Researcher: One tyrosine stands out among the leucines of this site, on the IIA subunit of a lactose/cellobiose PTS transporter from Gammaproteobacteria. I have a 63-residue minibinder against it, and I want to know which changes improve it.
Target sequence: MEQAVRKIHEDESSEQMQEICMELIVNAGDARSCAFEAIEAAKQKEFAQSDALLVDSRKAALEAHRSQTSLIHKEACGEGVDMTMTLVHAQDHLMTALLAKDLAGELVSIYQELSHLKEQLAELKGEK
Starting binder: SLEEIEIKLEKLLQKAKDMLDFLEENMDPEDEDVIELIEDLKDAIETAKEEIERVEKEIEDNQ

In silico complex, binder last:
Amino acid sequence: MEQAVRKIHEDESSEQMQEICMELIVNAGDARSCAFEAIEAAKQKEFAQSDALLVDSRKAALEAHRSQTSLIHKEACGEGVDMTMTLVHAQDHLMTALLAKDLAGELVSIYQELSHLKEQLAELKGEK
Amino acid sequence: SLEEIEIKLEKLLQKAKDMLDFLEENMDPEDEDVIELIEDLKDAIETAKEEIERVEKEIEDNQ
């Protein structure tokens, strides 16, 4: 009886960790996908859509961060967090997604400024 | 002014080059995301160089 109860509690804790890791992976993936979609929109001069996609990317990154914070809180409360290959991969995905989000923001800004300067040049040539 | 546009284009070009150097020096060259970012950055760099050449020609033509 006692061994069966302990095993059930251990299984539930492992299930919670797997759910947190899955949420982290999904949200990091969404952040990454939105970041690259934002770059594509900027290349097509759809800058309003690009900005909206960057907002969506940041929201997804925030959700992924909440999952990471949940793991930190569990460890601080002494609940134990098993280091698994899944957890390691989830953290790698989060770090990559955060970097992609920041780099996409910079690249969108470059495309926006380039488009703006091309328009200014065209206006000056037409006012000759 | 044309000179102001050229200065801004040169700053933008340098920013893009600095990003490219960062990616090439610090990121996995086999990562599909890194490859895509590098390609987009190279496209922006080439476009900026083309626009700088156009501005320089306009400055010369207006002298």

Modeller: That tyrosine is target Y111. Binder D40, D43 and A44, all on helix 2, meet it. Around it runs a largely nonpolar strip, including L103, I110, L114, L117 and L121, edged by charged residues such as K43, E106 and K125. Take every effect on binding here as a prediction from modelled structures; nothing has been measured.

Researcher: Start on helix 1 with L12I plus A16H. L12 packs on target I110, E113 and L114, while A16 just grazes I110. I'm tempted to drop this variant. Would I miss a better binder?

Modeller: No, drop it; predicted binding falls sharply, and the template stays. I12 loses L114, while H16 now packs on I110. Perhaps the larger side chain at 16 crowds the interface, but the two changes came together.

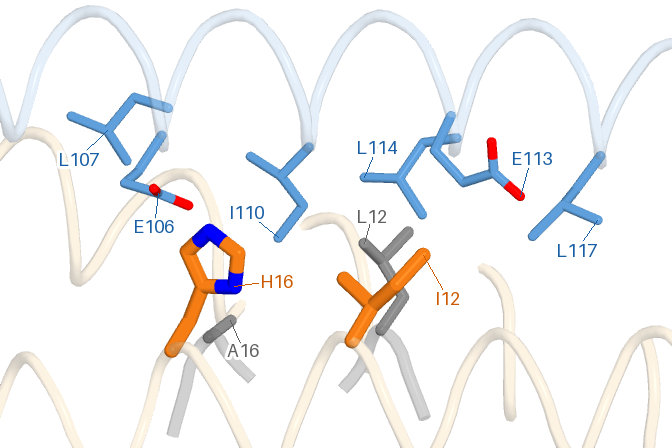
L12I and A16H beside target E106, I110 and L114, with the old side chains gray, the new ones orange and the target's residues blue. Each close-up shows one of several predicted models, with close polar atoms joined by dashes; the description keeps to bonds found in a majority of the models.

Researcher: Next, S1Y with K15Y. S1 hardly meets target L124; K15, on helix 1, forms a salt bridge with E106 and packs on I110. What does the pair do to affinity?

Modeller: It lowers it a great deal, by prediction, so the template stands. Y15 keeps the I110 packing and hydrogen-bonds to E106, but it has no positive charge to pair with that glutamate, a likely part of the loss. Y1 touches no more than S1 did.

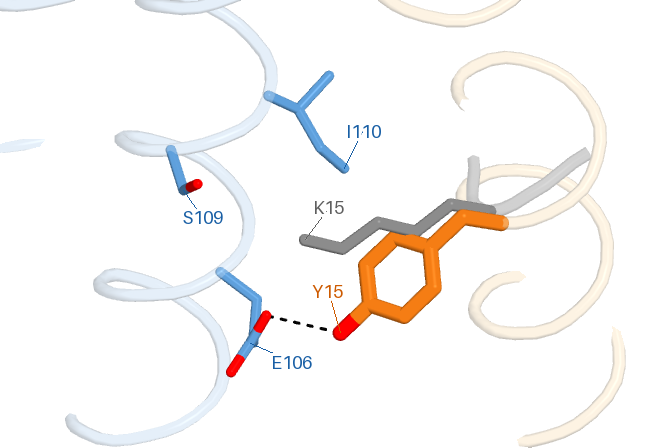
K15Y beside target E106, S109 and I110.

Researcher: On helix 2, L41I and R54W. L41 lightly touches target L107 and I110, and R54 sits near K125, like charge facing like. Up, down or flat?

Modeller: Flat, as modelled, so neither change is carried forward. I41 packs on L107, and W54 packs on L121 and K125. Binder E58, however, loses its salt bridge to K125, which may offset what the tryptophan gains.

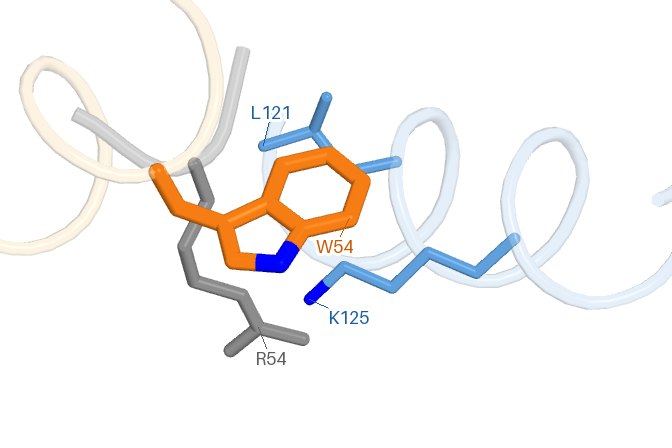
R54W beside target L121 and K125.

Researcher: Then K8N and E58I. K8 packs on target L117; E58, near the end of helix 2, packs on K125 and pairs with its charge. Which is predicted to bind more tightly, variant or template?

Modeller: Neither; they look equivalent, and the template is kept. N8 still packs on L117 and I58 on K125. The salt bridge is gone, but the remaining packing may make up for it.

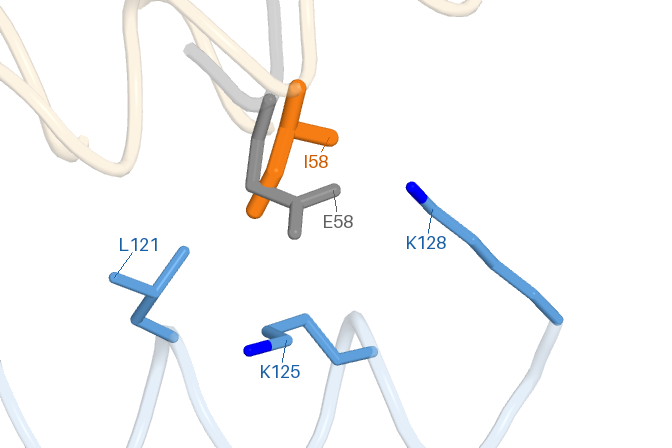
E58I beside target L121, K125 and K128.

Researcher: L23M and E51R are next. L23, on helix 1, lightly touches target L103, and E51, on helix 2, packs on K118. Should I drop this one, or would I lose a better binder?

Modeller: You'd lose nothing; it is expected to bind about as well as the template, which stays. M23 packs on L103. R51 hydrogen-bonds to the backbone of L114 but puts its positive charge near that of K118, so gain and cost may cancel.

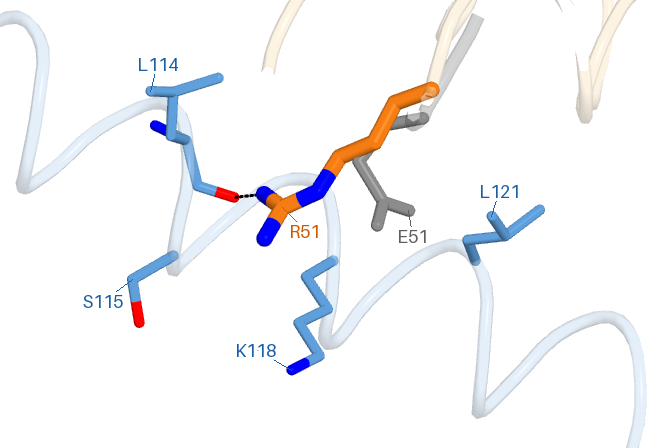
E51R beside target L114, S115, K118 and L121.

Researcher: Same position, different chemistry: E51L, with D31N in the loop. E51 packs on target K118, and D31 has no steady contact. What happens to affinity?

Modeller: It rises, according to the prediction, and both changes carry forward into a new template. L51 still packs on K118, and N31 just reaches T96. A nonpolar side chain may suit the carbon chain of that lysine, though nothing here separates the two changes.

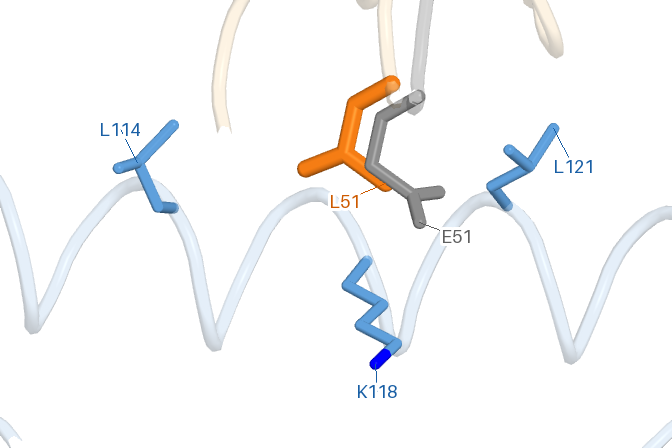
E51L beside target L114, K118 and L121.

Researcher: From that template, L37M and D40Q, both on helix 2. L37 packs on target F36 and L103. D40 packs on I39, forms a salt bridge with K43, and hydrogen-bonds through its backbone to Y111. Up, down or flat?

Modeller: Down, in the model, so the template is unchanged. M37 keeps its contacts and adds L99 and A100. Q40 keeps the backbone bond to Y111 but only hydrogen-bonds to K43; losing the charge pair is a plausible cause.

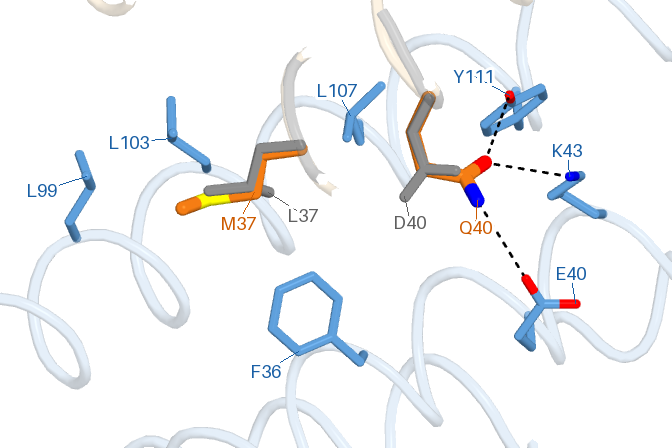
L37M and D40Q beside target F36, K43, L103 and Y111.

Researcher: Now two alanines, A16E and A44E. A16 grazes target I110 from helix 1; A44 packs on Y111 from helix 2. Does the variant or the template come out tighter?

Modeller: The template, by a wide predicted margin, so it stays. E16 packs on I110 and E44 on Y111, so contact isn't what is missing. Larger, charged side chains now sit against mostly nonpolar surface, which may be the problem.

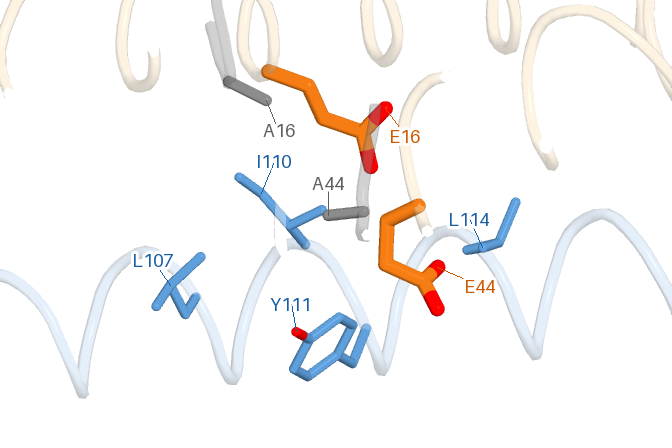
A16E and A44E beside target L107, I110, Y111 and L114.

Researcher: M27F and E36D look like gentler swaps. M27, in the loop, packs on target L99, and E36, on helix 2, packs on F36. If I skip them, do I miss an improvement?

Modeller: No, predicted binding is about the same, and the template is retained. F27 still packs on L99, and D36 still packs on target F36. Each swap keeps the character of the old side chain, one nonpolar and one negative, which may be why little changes.

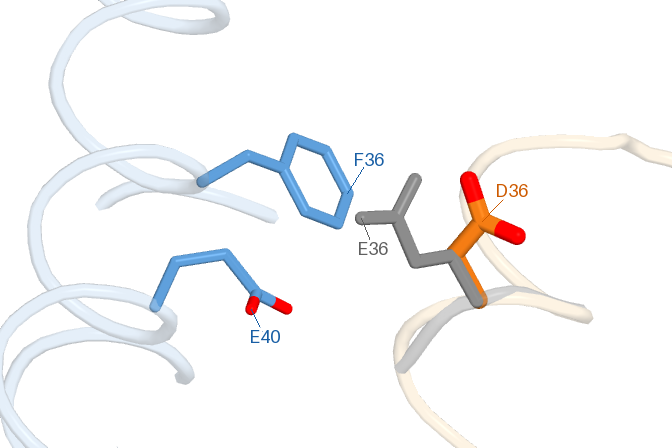
E36D beside target F36 and E40.

Researcher: What if binder position 36 turns aromatic: E36F, with L37M? E36 packs on target F36, and L37 on F36 and L103. How does affinity respond?

Modeller: It drops steeply in the prediction, and the template holds. The model doesn't settle on a reliable placement for this variant, so there are no trustworthy new contacts and no sound way to say which change is at fault.

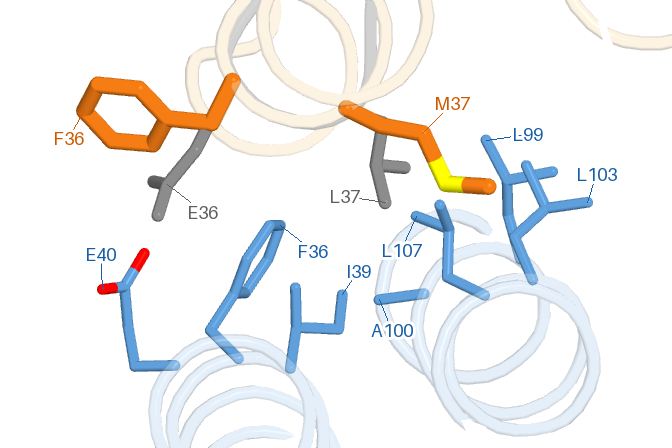
E36F and L37M, with the variant laid onto the earlier design's pose, beside target F36, E40, L99 and L103.

Researcher: Back to the alanines, this time A16I and A44I. A16 still grazes target I110, and A44 packs on Y111. Up, down or flat?

Modeller: Down, by prediction; the template stays. I16 packs on I110, and I44 on I110 and Y111. Meanwhile binder K15 loses its packing on E106 and I110, so the added bulk may be disturbing its neighbours.

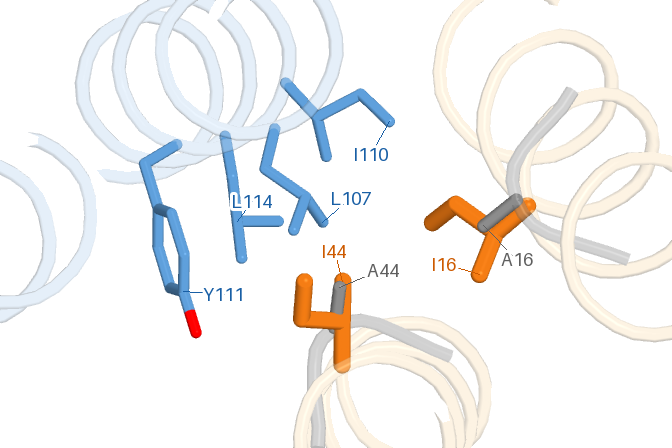
A16I and A44I beside target L107, I110, Y111 and L114.

Researcher: V34M and L51W, both on helix 2. V34 has no steady target contact; L51 packs on K118. Which should bind more tightly, this or the template?

Modeller: The template, by a large computed margin, so it remains. M34 packs on L99 and W51 on K118, yet binder L23 loses L99 and D43 loses its hydrogen bond to Y111. Extra bulk may cause those losses, but from which change is unclear.

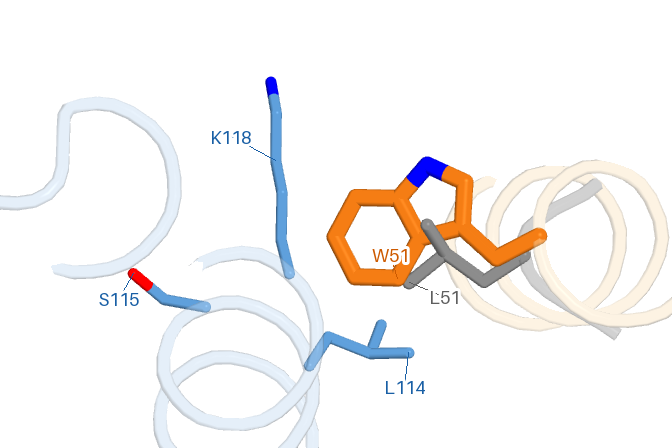
L51W beside target L114, S115 and K118.

Researcher: L12M and M27V: L12 packs on target I110, E113 and L114, M27 on L99. Can I leave this pair out without losing a better binder?

Modeller: You can; it is predicted to bind about as well as the template, which stands. M12 and V27 touch the same target residues as before. Both remain nonpolar, which probably explains the small effect.

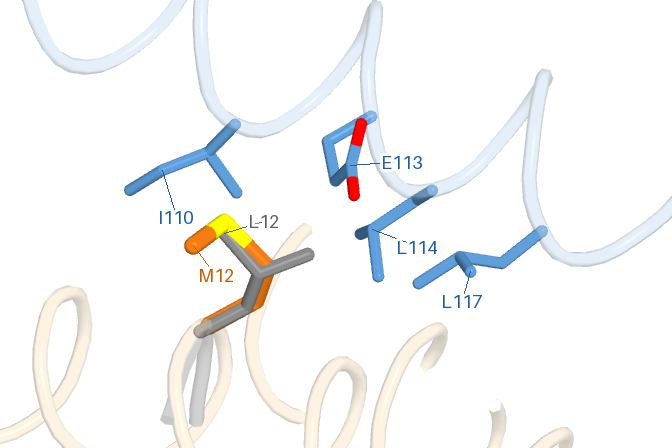
L12M beside target I110, E113, L114 and L117.

Researcher: Two aromatics, then: L2Y and L51F. L2, at the start of helix 1, packs on target L124, and L51 packs on K118. What is the effect on affinity?

Modeller: Nothing meaningful is predicted, and the template is kept. Y2 adds L121 and K125; F51 adds L117 and L121. But A44 loses its packing on Y111 and R54 its packing on L121, so gains and losses may balance.

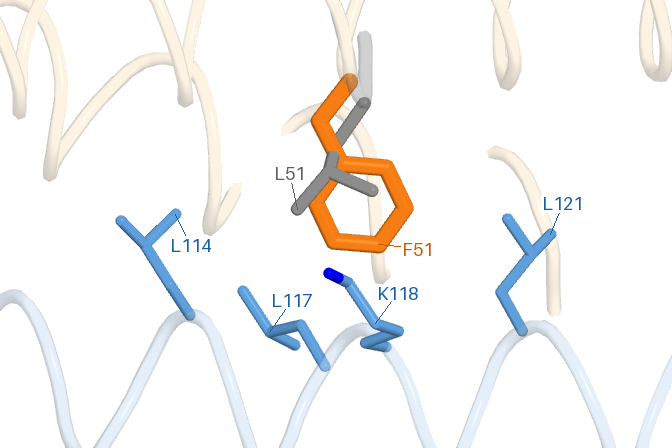
L51F beside target L114, L117, K118 and L121.

Researcher: M19K and A44M. M19, on helix 1, packs on target L103 and E106; A44 packs on Y111. Up, down or flat?

Modeller: Down, and far down, as modelled, so the template survives. K19 gains a salt bridge with E106, and M44 reaches L107, I110 and Y111. But D40 and D43 both lose their hydrogen bonds to Y111, perhaps because the larger side chain at 44 pushes in beside them.

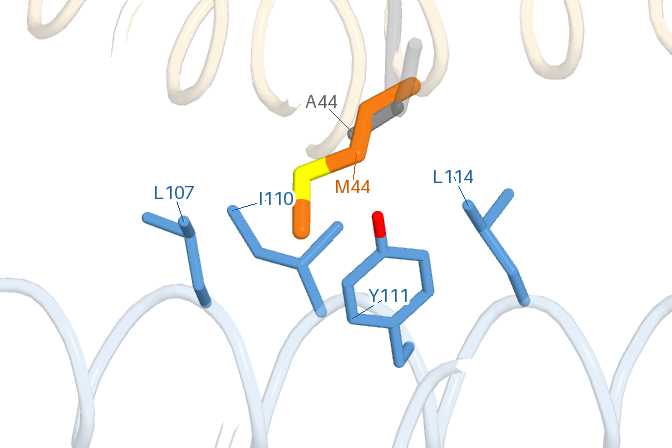
A44M beside target L107, I110, Y111 and L114.

Researcher: M27Q and D33A. M27 packs on target L99. D33, on helix 2, packs on R32, F36 and T96 and forms a salt bridge with R32. Variant or template?

Modeller: The variant is predicted to bind more tightly, and both changes enter the template. Q27 still packs on L99 and A33 on F36, while binder N31 gains a hydrogen bond to T96. That bond may help, but the contacts don't fully explain a gain that comes with a lost salt bridge.

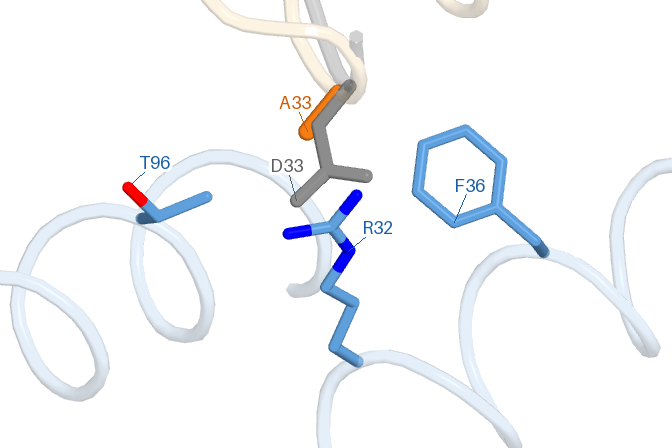
D33A beside target R32, F36 and T96.

Researcher: Last, I5L and L12V on helix 1. I5 packs on target L117 and Q120, L12 on I110, E113 and L114. Drop it, or would that cost me a better binder?

Modeller: Drop it; predicted binding is about level, and the template stays. L5 adds L121, and V12 keeps all the contacts of L12. Nonpolar has replaced nonpolar, so a small effect is unsurprising.

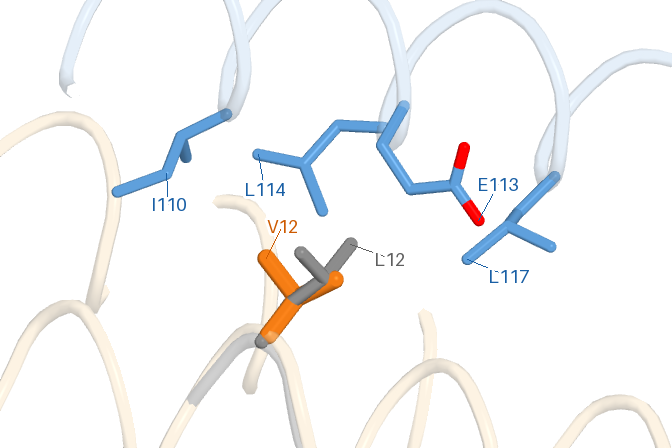
L12V beside target I110, E113, L114 and L117.

Researcher: So which design finishes best?

Modeller: The template carrying D31N, E51L, M27Q and D33A, predicted to bind far better than the starting binder.
Final binder: SLEEIEIKLEKLLQKAKDMLDFLEENQDPENEAVIELIEDLKDAIETAKELIERVEKEIEDNQ

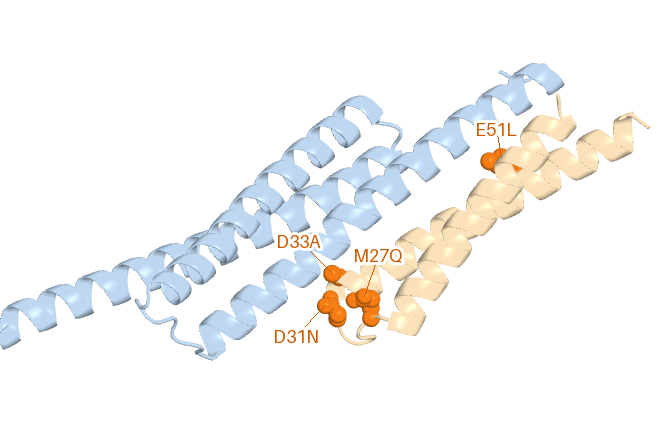
The whole final complex, with the target pale blue, the binder pale orange, and the side chains that differ from the start shown as orange spheres.

Researcher: What does this target want from a binder, then?

Modeller: The predictions favor a nonpolar core with well-placed charges. On helix 1, L9 and L12 cover target L117, I110 and L114; position 12 tolerates methionine or valine. K15 should probably stay positive to face E106, and D40 negative to face K43, though each was tested only alongside another change.

Keep positions 16 and 44 small. Every larger side chain tried there, whether charged or nonpolar, came in a variant that fell, though always with a partner change. Near Y111, protect the hydrogen bonds from D40 and D43.

Position 51 seems to suit leucine over K118; phenylalanine holds level, while tryptophan appeared in a variant that fell sharply. At binder position 36, aspartate can replace glutamate, but phenylalanine is a risk. The loop at 27 is forgiving, and position 33 doesn't appear to need its charge. Above all, avoid judging a change by added contacts alone: several variants gained packing and were still predicted to bind worse.